# Mutating an antibody Fv against probable N-acetyltransferase 14

The target was probable N-acetyltransferase 14 from Chitinophagaceae: MELKTITTNTPEYEAMIALRTKVLLDPIGIPRSYINPEKERSDVLIGAYEEDNLIGCCILTAVDENTLQLRQMAVDTVLQQKGIGAAILAFAENIAKERGYKMLMMHARDAVIGFYQKCGYQICGEQFFEVGIGHHKMQKQLS

The starting Fv, with its heavy chain (HC) and light chain (LC) each numbered sequentially: VH: QVQLQESGPGLVAPSQSLSITCTVSGFSLTIRGINWVRQPPGKGLEWLGMITRKDKTYYNSALKSRLSISKDNSKSQVFLKMNSLHTDDTARYYCARSYRRAFAYWGQGTTVTVSS VL: DIVLTQSPASLSASVGETVTITCRASGNIYFYLAWYQQKQGKSPQLLVYYASWLADGVPSRFSGSGSGTQYSLKINSLQPDDFGSYYCQHLELPYTFGGGTKLEIK

Co-folded model of the target and the binder:
């Protein structure tokens, strides 16, 4: 498995949009046209690859000069590989540290809180709801 | 340059087994896997299965009970075995390597005729 | 398994014409689609991947489009060398191919 950053307006970005549409958008009825490449140009776009096939991705968006938000975590389970999400998260943390950020945070659906807790993230706030799904803010200090 | 070449038996009797070898060059089987595809005379393409760089195999569900794919990384060879041949298994057999999920590299194919 | 239905099964066209070949999927395939050209007696050659991205070396008169369950390959200004068969393929396991479209040049 190889992890790398992706640039908008490339075949790699098209694959990332396809994966996000399948895993994240289609299940909640959101069309791919809601993805705005211009707004994502300044984000850190991360892909995980197996034999040139995109199998996972996420986005890091600046909240402020000290904090990045991880969003759009999507994992393709077709190849039945394990540990893709954890590998993406570790790569994202290293990028955040290299760029001088002190904190990485996410809005985690309640069903996946355990995954982030195993990776050293802690809940930091009350439950909130988006589209009827319970969420918590989670964060990790990066030193 | 990436190249793939199939070699097979040509003519095989029904109920026997088919063995085809795909020999690759320009890349290592430790970094890329191989797909198998066949084409009966005058008909379309049918995916048979694949083997990944880490030896995981996936097969066409209709053929899975008769197929076995293996490889030898040191010889740069991938092997397709098909048991219990029928005359319907007469086809040109290809190996292919993907790029961005699509099959960008194909061998020239080898024809196997299953006939009594 | 995704079933891909191509239409038409065959067509004839003259050099210089524009043709469109369609591929309908039995379910949403999220742009995971490729197009191949196969000339008589030759191996398939990749034309398009991810529904709309041209493979290296493919002339710009070829273009792919579509979304959801419906995809198309368009060939502008047909050349004599374009005759042969065209196949769509779903790019997720288990891989499947469409039944093909035979393009005959008048």

All structures and binding effects below were computed rather than measured, however plausible they look.

## Step 1: HC R53Y/R100P and LC Y30H/Y49F

HC R53 and R100 formed salt bridges with target E50 and E12, respectively. LC Y30 lay against target T21, K22 and D26, hydrogen bonding to the last, and LC Y49 rested on target P11.

Predicted affinity went sharply down, so the parent sequence stayed. Both salt bridges disappeared and LC H30 no longer reached target T21, while LC F49 kept its contact. Removing positive charge beside acidic residues probably hurt, though no mutation was isolated.

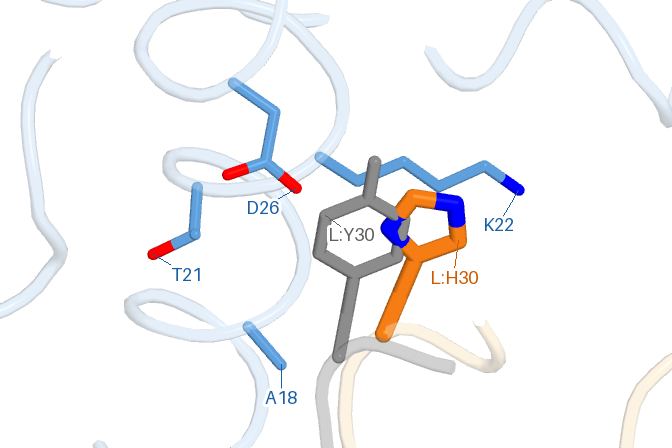
LC Y30H beside target A18, T21, K22 and D26, with the old side chain gray, the new one orange and target residues blue. Here and below, any dashes link polar atoms that lie close in one sampled model; the discussion ignores those that don't recur across predictions.

## Step 2: LC Y50N

LC Y50, in CDR-L2, sat against A15 on a target helix.

As for this mutation, the binder ended up far worse in predicted binding, and it was dropped. The complex could not be placed reliably, but a small polar amide plausibly covered the alanine less well than a broad ring.

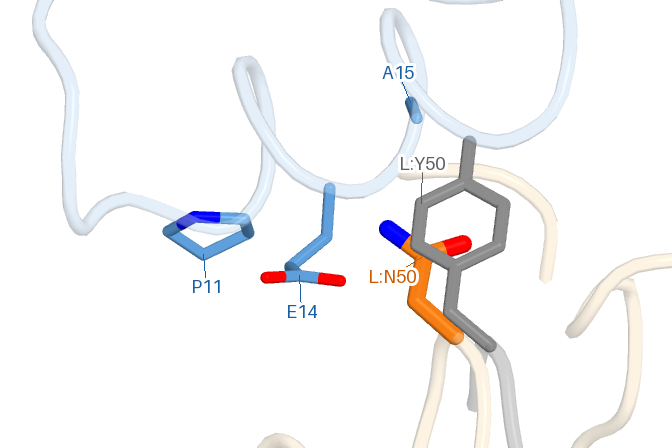
LC Y50N with target P11, E14 and A15.

## Step 3: LC Y32G/Y49R/Y50L

These tyrosines lined one helix, touching target A18, P11 and A15, respectively.

The computed binding outlook was strongly negative, and the parent sequence stood. LC G32 made no stable contact, LC R49 only grazed target P11, and LC L50 settled on that proline. Stripping away this much nonpolar cover was the likely problem.

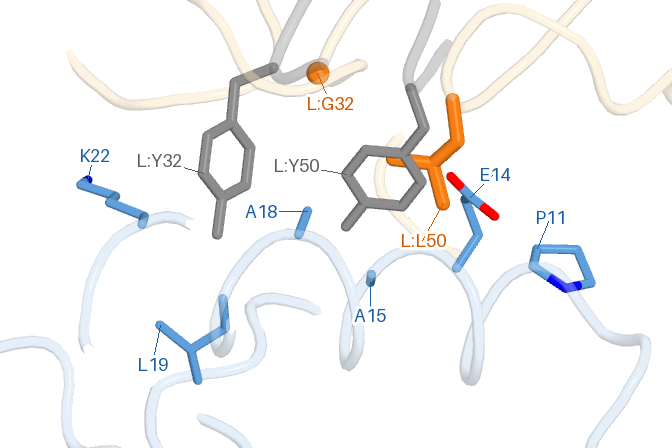
LC Y32G/Y50L with target P11, E14, A15, A18, L19 and K22.

## Step 4: HC I31V/G33L/R101F and LC F31E

HC I31 brushed target E51, to which HC G33 made a backbone hydrogen bond. HC R101 hydrogen bonded to target N53 and L54 and paired with D76. LC F31 leaned on target R32.

Honestly, this mutant looked like a big step backward in predicted binding and was discarded. No trustworthy pose emerged to explain it. One suspect was HC R101F, since phenylalanine cannot form a salt bridge.

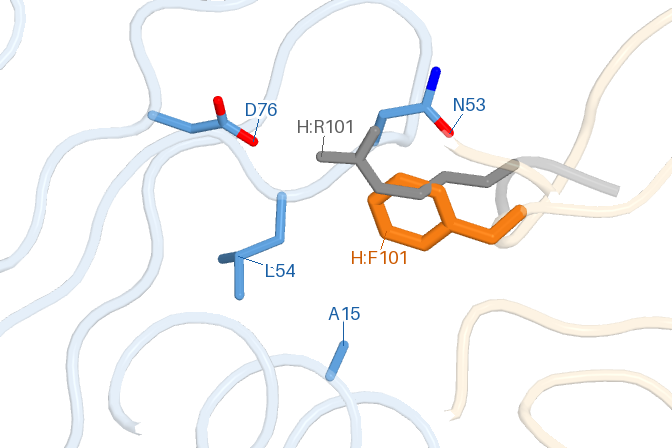
HC R101F with target A15, N53, L54 and D76.

## Step 5: HC I31F/G33P and LC Y30F

HC I31 and G33, in CDR-H1, faced the target loop at E51, while LC Y30 hydrogen bonded to target D26.

This variant was predicted to lose affinity and was not kept. HC P33 touched target E51 without the backbone hydrogen bond, HC F31 found no steady partner, and HC R53 lost its bridge to target E50. LC F30 still met target K22 and D26 but made no hydrogen bond. Proline's missing backbone NH and phenylalanine's missing hydroxyl may both have mattered.

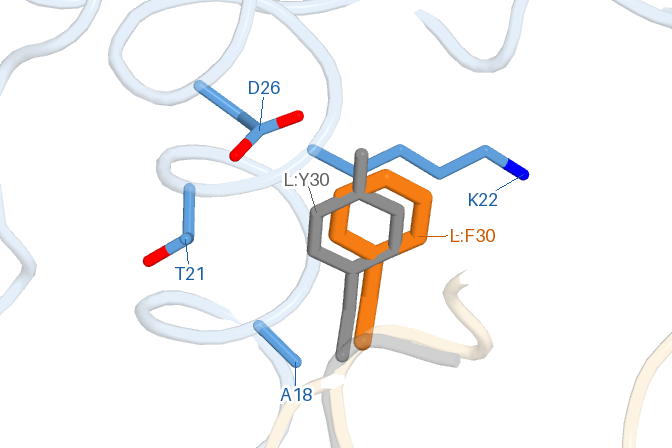
LC Y30F with target A18, T21, K22 and D26.

## Step 6: HC I31K/T52R/R53S and LC F31R

HC I31 and T52 hardly reached target E51, whereas HC R53 touched it and bridged to target E50. LC F31 lay against target R32.

Predicted affinity went up, and this became the parent sequence. In CDR-H2, HC R52 formed a salt bridge with target E51 and HC S53 hydrogen bonded to it. HC K31 stayed peripheral, and the unchanged HC R97 paired with target D52. LC R31 bridged to target E14, despite sitting near the positive target R32. Better charge pairing probably outweighed the loss of the target E50 bridge and some HC R101 contacts, but the credit belonged to the whole set.

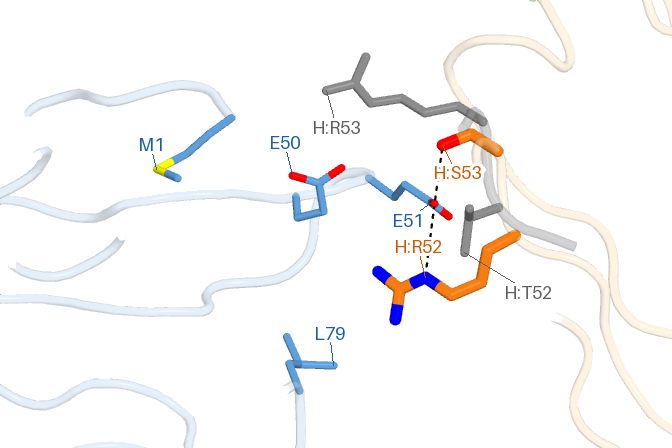
HC T52R/R53S with target E50, E51 and L79.

## Step 7: HC R32Y/G33R/K54R

HC R32 bridged to target D52, HC G33 made its backbone bond to target E51, and HC K54 skimmed target E50, E51 and Q81.

With these mutations, the binder ended up binding better in the prediction, and all were carried forward. HC Y32 hydrogen bonded to target D52, while HC R33 and R54 bridged to target E51 and E50, respectively. HC R52 and Y58 also met target L79. The salt bridges to target D52 vanished, so shifting charge toward the glutamates may have been a favorable trade.

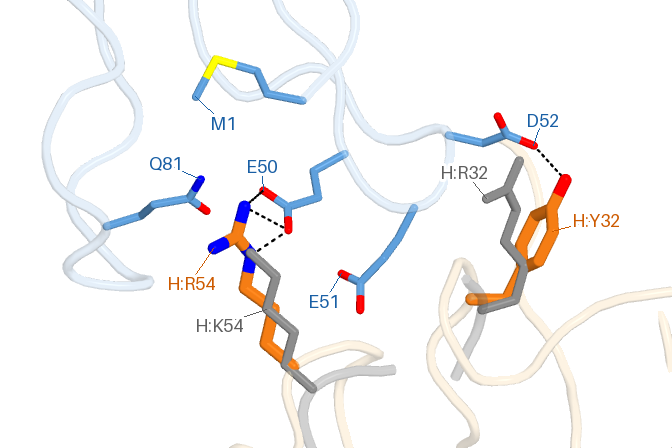
HC R32Y/K54R with target E50, E51, D52 and Q81.

## Step 8: LC S52R

LC S52, in CDR-L2, had no consistent target contact.

The modelled binding outlook was neutral, leaving the parent sequence in place. LC R52 only grazed target E14, and LC R31 stopped packing against that glutamate. HC R52 gained a bridge to target E50, but the added charge itself was apparently too peripheral to help.

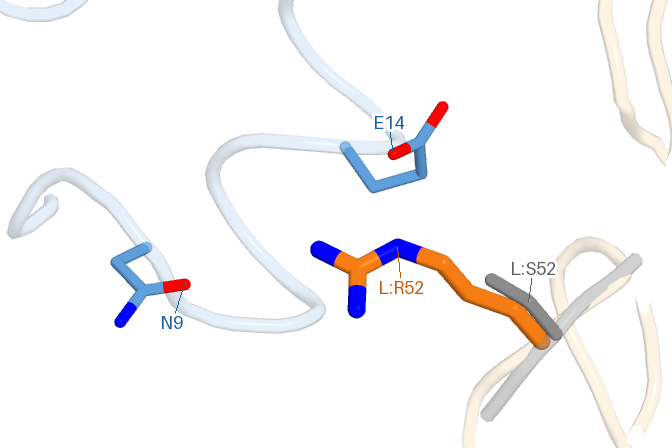
LC S52R with target N9 and E14.

## Step 9: HC R52Y/S53A/R100H and LC Y30R

HC R52 and S53 held target E51, HC R100 engaged target P11 and E12, and LC Y30 spanned target A18, T21, K22 and D26.

Frankly, predicted binding looked far worse, and the set was rejected. The pose was too uncertain to read. Lost salt bridges, or a new arginine beside target K22, could have contributed.

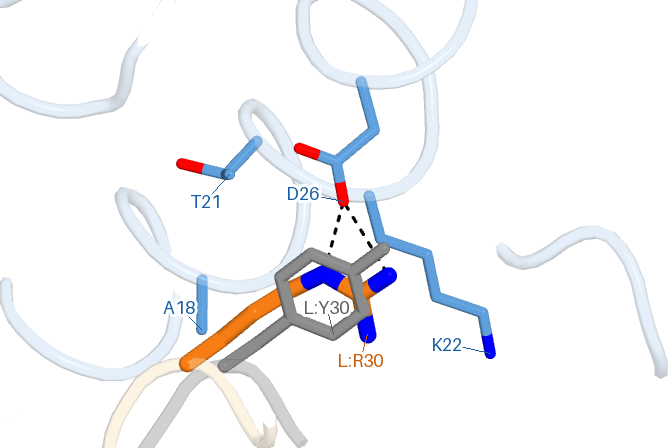
LC Y30R with target A18, T21, K22 and D26.

## Step 10: HC S53A/R54L/R101K and LC Y49I

HC S53 hydrogen bonded to target E51, HC R54 and R101 bridged to target E50 and D76, and LC Y49 covered target P11.

The variant was expected to lose affinity, so the parent sequence remained. HC A53 and K101 kept their backbone hydrogen bonds, but the serine's side-chain bond and both bridges were gone, and LC I49 scarcely reached target P11. New contacts, including HC R52 with target E50, seemingly fell short of compensating. Lysine preserved the charge here without reproducing arginine's pairing.

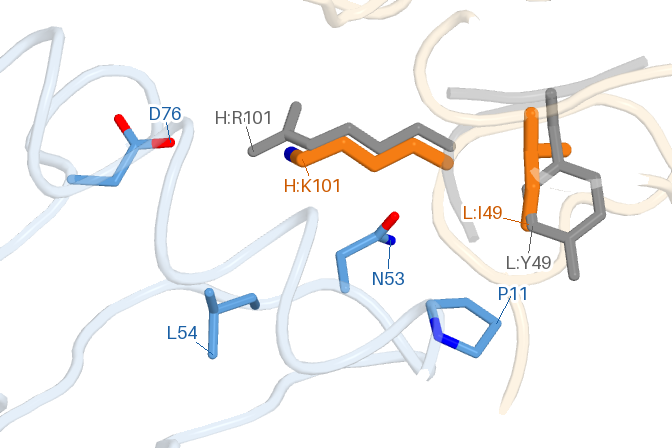
HC R101K and LC Y49I with target P11, N53, L54 and D76.

## Step 11: LC Y30D

LC Y30, in CDR-L1, laid its ring along target A18, T21 and K22 and hydrogen bonded to target D26.

Predicted affinity went down, and the mutation was left behind. LC D30 gave up those contacts and put a negative charge near target D26. Lost packing and repulsion probably both played a part.

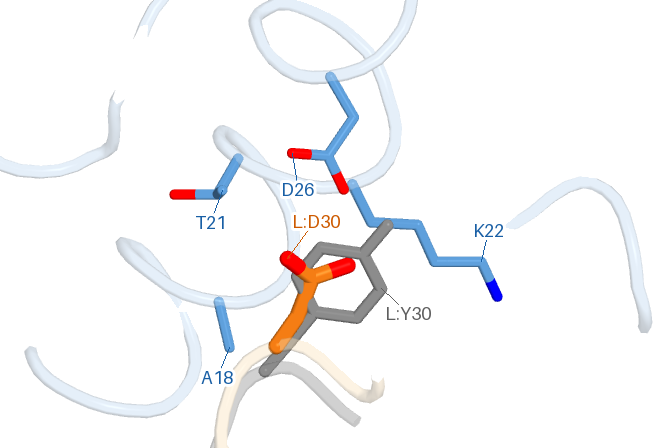
LC Y30D with target A18, T21, K22 and D26.

## Step 12: HC R52T

This reversion removed an arginine that bridged to target E51 and touched target L79.

As for predicted binding, it ended up about the same, and the arginine was retained. HC T52 made only glancing contact with target E51, so the contacts alone did not explain the tolerance. Perhaps HC R33 and S53 already satisfied that glutamate.

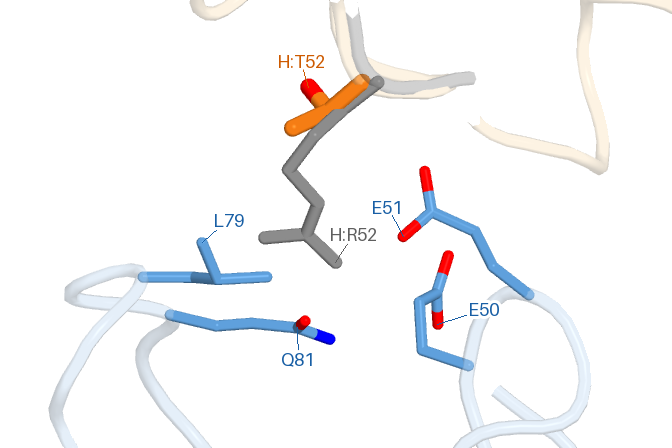
HC R52T with target E50, E51, L79 and Q81.

## Step 13: HC Y32M and LC Y30H/Y50N

HC Y32 hydrogen bonded to target D52, LC Y30 stretched from target A18 to D26, and LC Y50 covered target P11, E14 and A15.

The predicted binding outlook was heavily negative, and nothing was adopted. HC M32 lost target D52, LC H30 kept its hydrogen bond but covered less helix, and LC N50 hardly met the surface. LC Y50N had been very costly alone in step 2, making it a likely contributor.

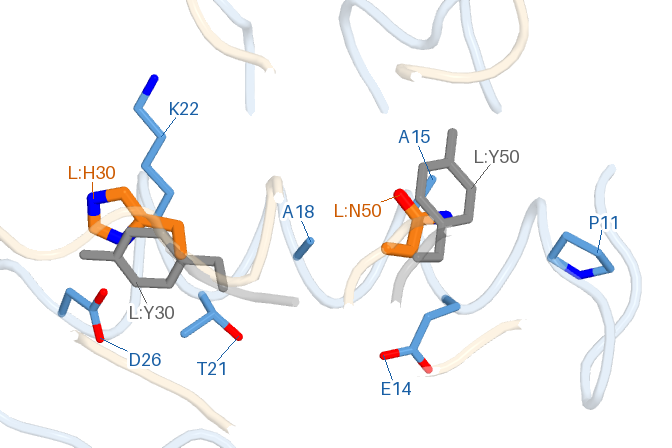
LC Y30H/Y50N with target P11, E14, A15, A18, T21, K22 and D26.

## Step 14: LC Y32L

LC Y32, in CDR-L1, rested against target A18.

Honestly, this mutant looked like an improvement in predicted binding, and it became the parent sequence. LC L32 kept the alanine contact, while HC R52 gained a bridge to target E50 and HC Y58 left target L79. The contacts gave no clear reason. Leucine may have fitted more snugly than tyrosine while preserving the packing that glycine lacked in step 3.

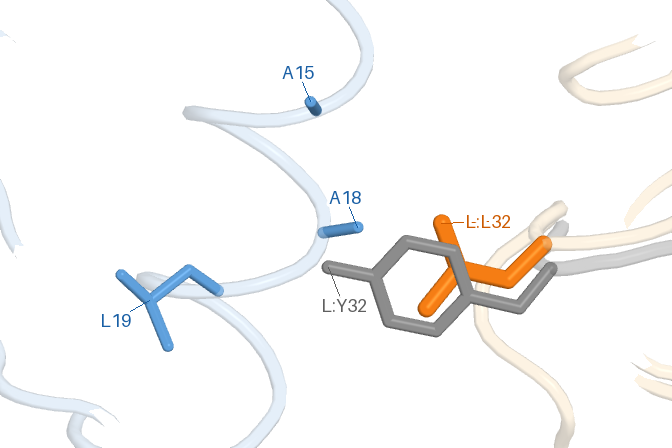
LC Y32L with target A15, A18 and L19.

## The final design and what the predictions favored

The best design carried HC I31K/R32Y/G33R/T52R/R53S/K54R and LC F31R/Y32L: VH: QVQLQESGPGLVAPSQSLSITCTVSGFSLTKYRINWVRQPPGKGLEWLGMIRSRDKTYYNSALKSRLSISKDNSKSQVFLKMNSLHTDDTARYYCARSYRRAFAYWGQGTTVTVSS VL: DIVLTQSPASLSASVGETVTITCRASGNIYRLLAWYQQKQGKSPQLLVYYASWLADGVPSRFSGSGSGTQYSLKINSLQPDDFGSYYCQHLELPYTFGGGTKLEIK

It was predicted to bind far better than the start, with a confidently modelled interface.

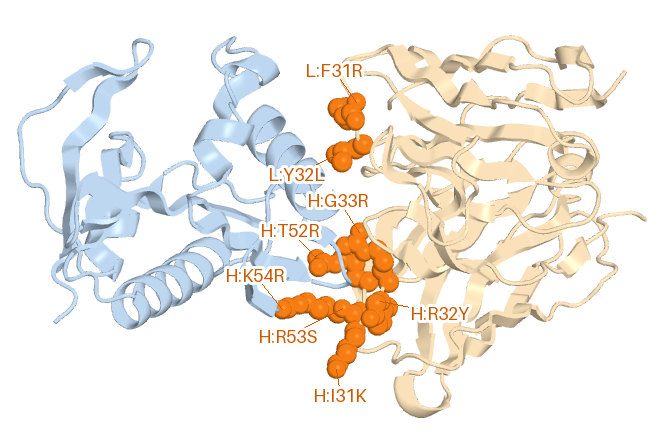
The final complex, with the target pale blue, the binder pale orange and side chains that differ from the start as orange spheres.

On the heavy chain, the predictions favored arginines and hydrogen bond donors facing the target's acids. HC R33, R52, S53 and R54 surrounded target E50 and E51, though HC R52 was dispensable when tested. In CDR-H3, HC R100 and R101 paired with target E12 and D76. Every variant replacing either fared worse, always alongside other mutations.

On the light chain, they favored nonpolar cover for the target's helices: LC Y49, Y50 and W53 around target P11, LC L32 on target A18, and LC Y30 providing both a ring and a hydrogen bond at target D26. LC R31 and E92 added complementary charges at target E14 and K22.

The clearest things to avoid were a small polar residue at LC position 50 and an acid at LC position 30. Extra positive charge without a firm partner, as in LC S52R, brought no predicted gain.